The target was a SinR family protein from Alphaproteobacteria.

Target sequence: MANYIVSYDLNGSTPTHKEMDAYISANVKWTRGRILETVWYIGTSDSKSVVFDYFNKILSKNDRLLVVSCSDASWRNLIVNDESFRSEWNANW

Starting minibinder sequence: QALFDDFFGGGPLSAEEEEIMRRVLARVFKSDRDIEDFLALVEAVMREALRLARERGEPESVRRRIYEYFEGVLAAAREVLAERRRQ

The predicted pose of the binder on its target:
């Protein structure tokens, strides 16, 4: 299990931000939550390349994507519930 | 409760949300087989999620929200398959 932080910039007509939200949420096997406007937490046993490829499949030519696996982080005022996020983060590292 | 919703899905999809999900799934899937594989995956994950929620003693309301979310995803994917078959 690993903790991924995924960030994107949308620079085309599709996908829209709502479409991104729906597409990421549809991967039901992931623990997943949008923690900032264009940043998602993904908890999964899938590799970094599997996570990258999923996001990349819907993105348009000029969209930007970053996938980071990390073992330590600090946060404040995320979109998700703090207790929920801390629980998931601690369970996966 | 709401904690579970943040990272595992959270209750029924609205009609708008279901339509958006159908649209993105239709854009991504290349074949009927892809959709069928996705449906099988969602059903298997739902079954396991509900089993785990029961083992953890999660309230009925939490388990119902899990079920409703997964059923919304299934409904969107089923509509993608139905649409392809009408064409």

Every structure and binding outcome described here was predicted computationally rather than measured.

## Variant 1: D6E, V28L, F38L

Were the binder to take on D6E, V28L and F38L, the predicted result would be a large loss of binding. In the starting design, loop residue D6 touched target V80 and S84 and hydrogen-bonded to the backbone of target N81. Binder V28, in helix 1, rested against target Y23, K57 and I58, while F38, in helix 2, grazed target A26. The variant could not be placed reliably, and no single change could be blamed. The starting design remained the incumbent.

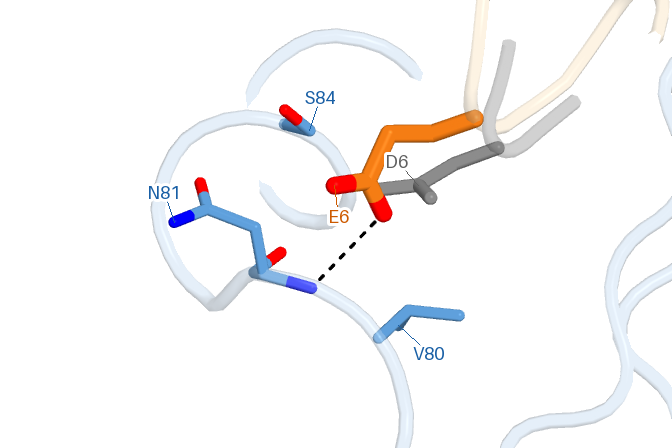
Binder D6E near target V80, N81 and S84, with the old side chain gray, the new one orange and target residues blue. Here and below, any dashes link polar atoms that lie close in one sampled model; the text goes by what most predictions agree on, which may be fewer bonds.

## Variant 2: F70Y

Under F70Y, predicted binding was impaired. Both rings at this helix 3 position lay against target V28, but with tyrosine, binder F7 lost its hydrogen bonding to target R32, and binder F8 left target E88. The added hydroxyl may have been hard to accommodate at a nonpolar contact.

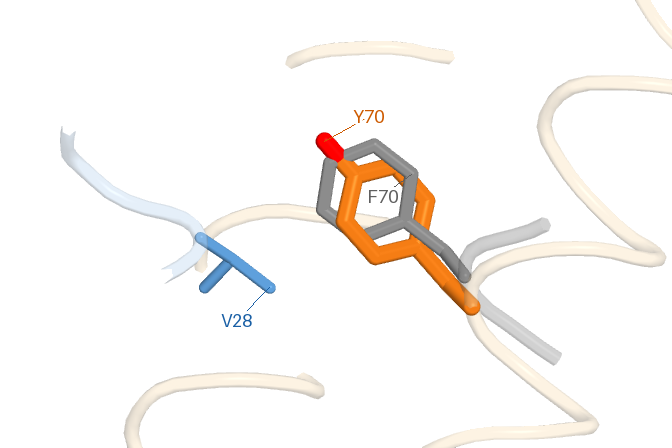
Binder F70Y beside target V28.

## Variant 3: D6H, E16Y, Y69T

Compared with the incumbent, D6H, E16Y and Y69T together were predicted to reduce affinity. H6 lost the aspartate's contacts, and Y16, in helix 1, replaced a salt bridge to target K18 with packing. The short T69, in helix 3, lacked the tyrosine's hydrogen bond to the backbone of target S25. The binder also shifted, and its F7 lost contacts with target T31 and R32. Any of these losses could have contributed.

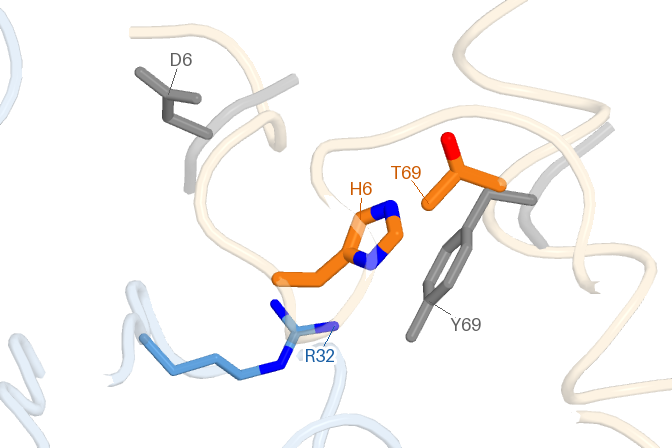
Binder D6H and Y69T with target R32, the old binder overlaid on the new pose.

## Variant 4: F70W

F70W sharply lowered predicted affinity. Phenylalanine had contacted target V28, whereas tryptophan gave no dependable bound structure. Together with the tyrosine result, this suggested little room for a group larger than a phenyl ring.

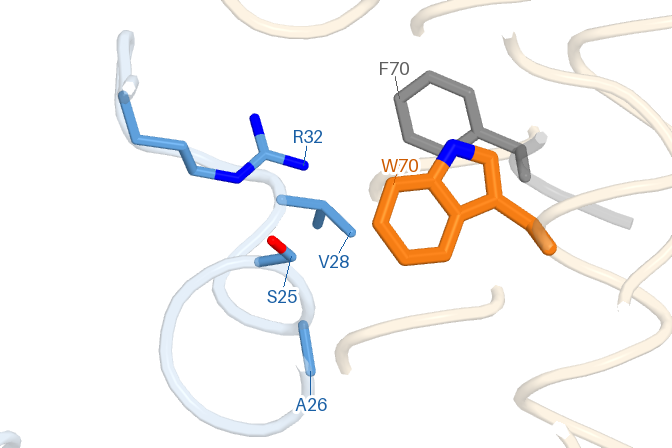
Binder F70W near target S25, A26, V28 and R32.

## Variant 5: V42S

With V42S, the binder would be expected to bind more weakly. The helix 2 valine sat against target V28, which serine only brushed. Binder F8 also lost target E88, and binder V24 lost target I58. A small polar side chain probably covered this hydrophobic spot less well.

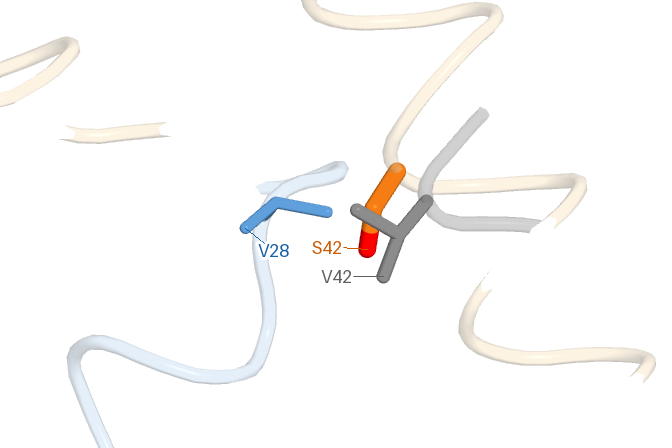
Binder V42S beside target V28.

## Variant 6: V42I

Modelled binding under V42I was severely impaired. Isoleucine kept the hydrophobic character with which valine had met target V28, yet no reliable complex emerged. Since serine had also been unfavorable, the position appeared sensitive to size as well as polarity.

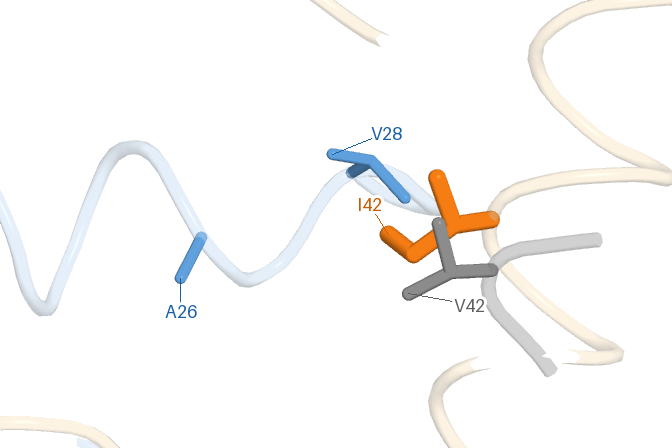
Binder V42I near target A26 and V28.

## Variant 7: R22A

Relative to the incumbent, R22A was predicted to enhance affinity. Neither residue at this helix 1 position touched the target consistently. Elsewhere, binder A2 gained contact with target N81 and binder L3 with target E88, while binder V45 lost target K29. Alanine's preference for helices may have helped, but the contacts offered no direct explanation. This variant became the incumbent.

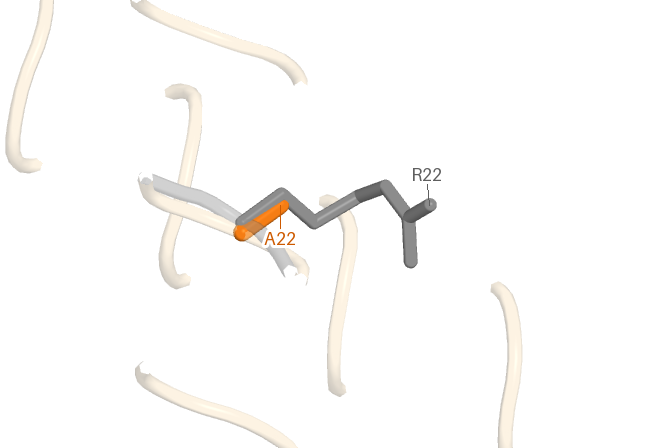
Binder R22A, with no target residue close enough to be drawn.

## Variant 8: F7E, L25E, V42A

F7E, L25E and V42A together greatly lowered computed affinity. Loop residue F7 had nestled among target T31, G33, Y41, V80, S84, F85 and E88, its backbone paired with that of target R32. Binder L25, in helix 1, and V42 had only skimmed target A26 and V28, respectively. The variant had no credible bound position. Putting a charge into the partly hydrophobic F7 pocket, beside an acidic residue, was a plausible cause, though that change was not isolated.

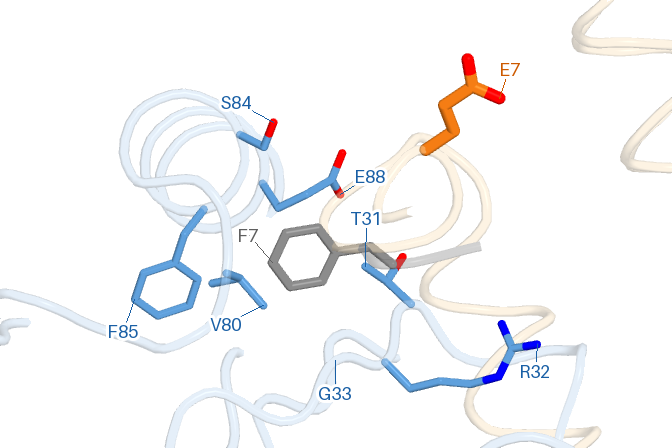
Binder F7E, overlaid on the earlier pose, with target T31, R32, G33, V80, S84, F85 and E88.

## Variant 9: V28E

Were the binder to adopt V28E, a large loss of binding would be expected. Valine had contacted target Y23, K57 and I58, but glutamate retained only Y23 and formed no salt bridge with K57. Binder A2 and L3 also lost their contacts with target N81 and S84. The patch around target Y23 and I58 seemed to favor a nonpolar partner despite the nearby lysine.

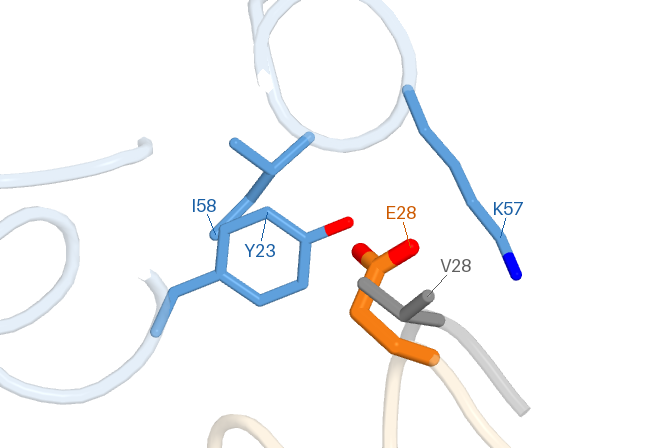
Binder V28E near target Y23, K57 and I58.

## Variant 10: A49E

Under A49E, predicted binding was essentially preserved, and the change was not kept. Neither side chain at this helix 2 position engaged the target steadily. Binder A2 and L3 again lost their contacts with target N81 and S84, which suggested that these contributed little.

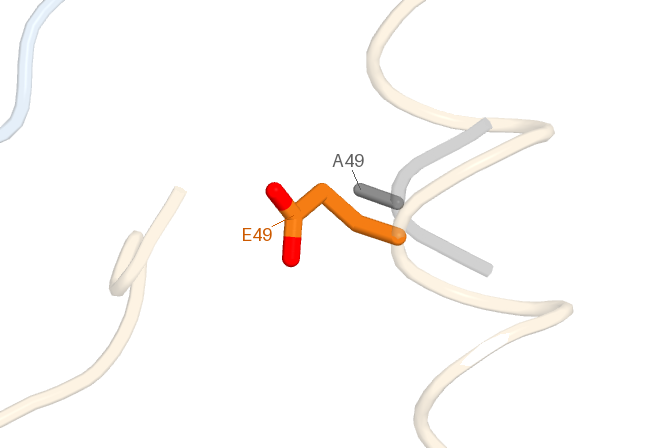
Binder A49E, with no target residue near enough to be shown.

## Variant 11: Y69M

Against the incumbent, Y69M was predicted to reduce affinity. Tyrosine had hydrogen-bonded to the backbone of target S25, whereas methionine, lacking a hydroxyl, made no lasting contact. The binder shifted and shed the same A2 and L3 contacts. Because those had seemed dispensable, loss of the tyrosine's anchoring was the likelier explanation.

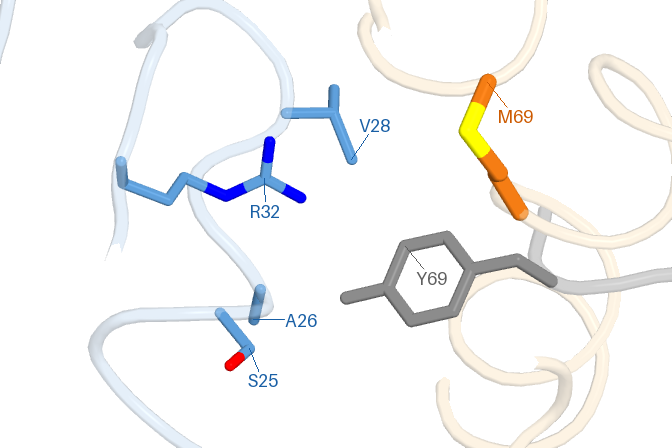
Binder Y69M near target S25, A26, V28 and R32.

## Variant 12: L3S

L3S left computed affinity about unchanged and was not retained. The loop leucine had touched target S84 and E88, with a backbone hydrogen bond to S84, and serine kept only the S84 packing. Binder A2 also lost target N81, and binder V24 lost target A22. A large hydrophobic side chain appeared unnecessary here.

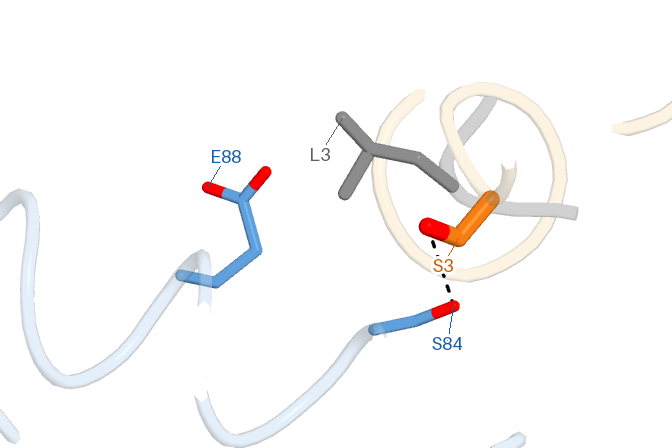
Binder L3S beside target S84 and E88.

## Variant 13: D5P, D6Y, F8N

Were the binder to acquire D5P, D6Y and F8N, the predicted result would be improved binding. Where D5 had made no stable contact, P5 met target T31 and E88 and formed a backbone hydrogen bond with target R32. Position 6 exchanged target V80 and N81 for S25, R32 and W40. Position 8 moved from target T31 and E88 to G33 and R34, hydrogen-bonding to the R34 backbone. Binder F4 gained target V28, K29 and W30, while binder A2 and L3 lost target N81 and S84.

Proline may have stiffened the loop along the target strand, with tyrosine adding aromatic surface and asparagine a polar partner for the backbone, but their contributions were not separated. All three changes joined R22A in the new incumbent.

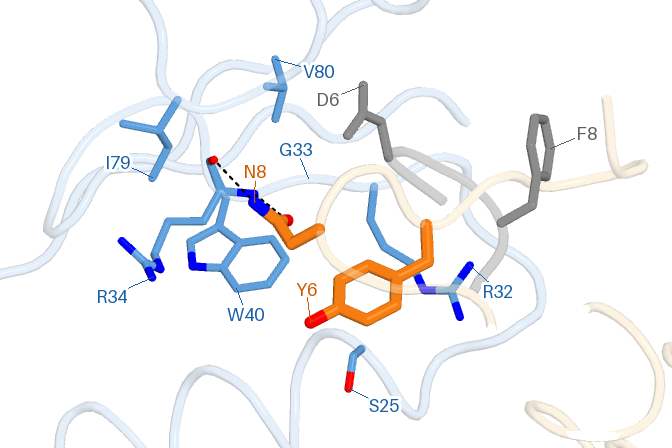
Binder D6Y and F8N with target S25, R32, G33, R34, W40, I79 and V80, the old binder overlaid on the new pose.

## Variant 14: F4S, N8F, Y69R

Under F4S, N8F and Y69R, modelled binding was impaired. S4 gave up the ring's packing against target V28, K29 and W30, only grazing T31 and E88. F8 touched target G33, V80 and F85 but lacked the hydrogen bond to R34. Binder Y69 had hydrogen-bonded to target S25 and R32, whereas arginine put a potentially repulsive positive charge near R32. Binder P5 also lost its contacts. New packing by binder M21, V42 and V73 apparently did not offset these combined losses.

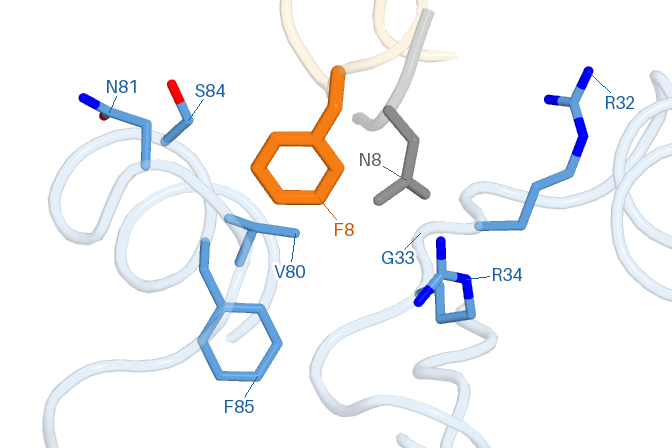
Binder N8F near target R32, G33, R34, V80, N81, S84 and F85.

## Variant 15: Q1S

Compared with the incumbent, Q1S was predicted to preserve affinity. The terminal glutamine had scarcely reached target E88, to which serine made a backbone hydrogen bond. Binder P5 gained hydrogen bonding to target R32, while binder F4 lost target V28 and W30. Gains and losses may have balanced, and the change was not carried forward.

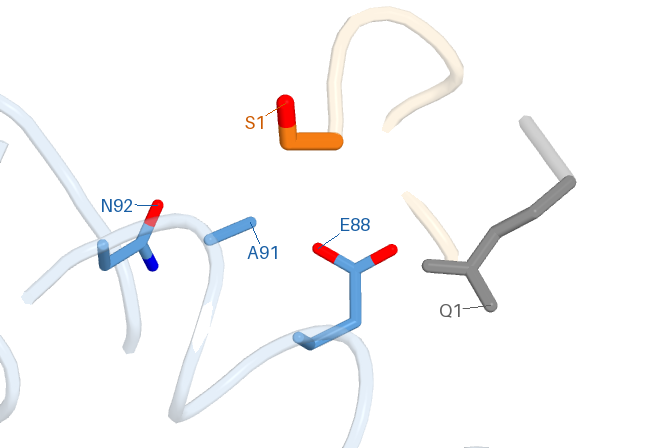
Binder Q1S with target E88, A91 and N92, the old binder overlaid on the new pose.

## Variant 16: Y6N, I20N, V24K

Y6N, I20N and V24K together lowered predicted affinity steeply. Y6 had lain against target S25, R32 and W40. In helix 1, I20 had covered target K18 and E19, and V24 had fitted among target E19, A22, Y23 and I58. No trustworthy complex was obtained with the polar replacements. Loss of nonpolar packing was a likely cause, although it could not be assigned to one position.

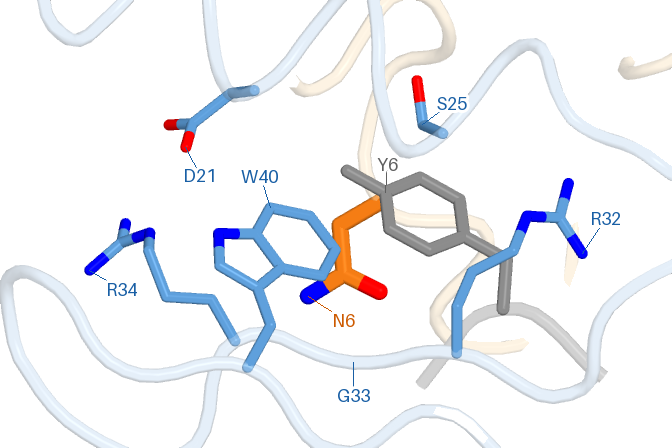
Binder Y6N, overlaid on the earlier pose, with target D21, S25, R32, G33, R34 and W40.

## Variant 17: L41E

With L41E, no appreciable change in binding would be expected. The helix 2 leucine had leaned on target K29, and glutamate kept that contact while adding a salt bridge. Binder F4 lost target W30. The cost of stripping water from the charges may have cancelled their attraction, and the incumbent stood.

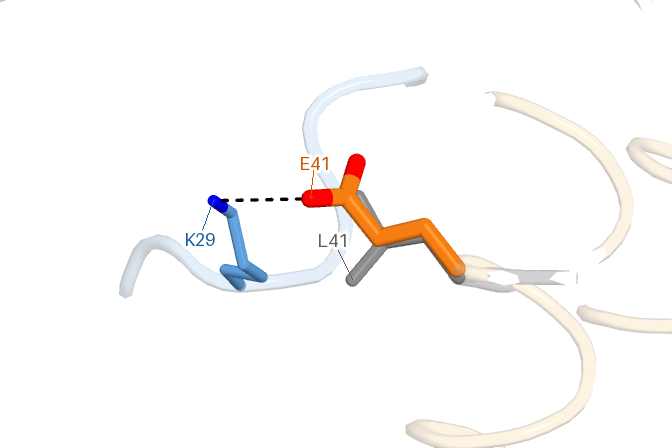
Binder L41E beside target K29.

## Final design and target preferences

The best design was variant 13, carrying D5P, D6Y, F8N and R22A. Its interface was modelled with confidence, and its predicted binding was far better than that of the starting design.

Final sequence: QALFPYFNGGGPLSAEEEEIMARVLARVFKSDRDIEDFLALVEAVMREALRLARERGEPESVRRRIYEYFEGVLAAAREVLAERRRQ

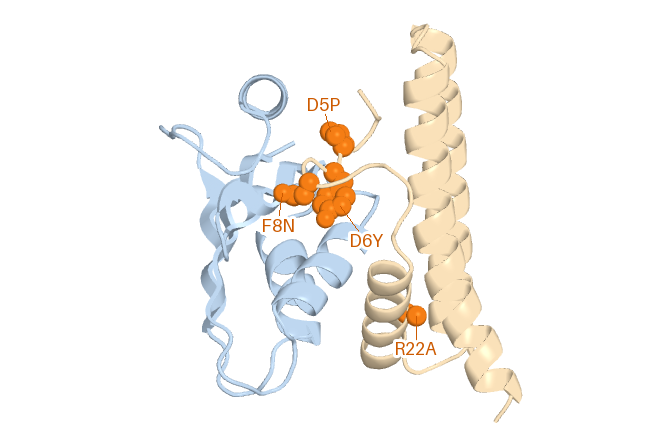
The whole final complex, with the target pale blue, the binder pale orange and side chains that differ from the start as orange spheres.

The predictions favored a binder loop that hydrogen-bonded along target strand residues T31 to R34. Aromatic side chains supplied much of its packing: binder F4 near target W30, Y6 near target W40, and F7 in the pocket lined by target Y41, V80 and F85. Proline, tyrosine and asparagine at binder positions 5, 6 and 8 were favored as a set.

On helix 1, the favored design presented nonpolar I20, M21, V24 and V28 to the target's helices, flanked by salt bridges from binder E16 to target K18 and from binder R23 and R27 to target E19. Of these, only V28 was changed alone. Single changes also supported valine at binder position 42 and phenylalanine at 70, both near target V28, a hydrogen-bonding tyrosine at 69, and alanine over arginine at 22, away from the interface.

The predictions disfavored glutamate at binder position 28, larger aromatics at 70, serine or isoleucine at 42, and removal of the tyrosine at 69. Combined changes argued more tentatively against polar replacements for binder F4, F7, I20 and V24. An added salt bridge to target K29 and changes at binder positions 1, 3 and 49 brought no predicted benefit.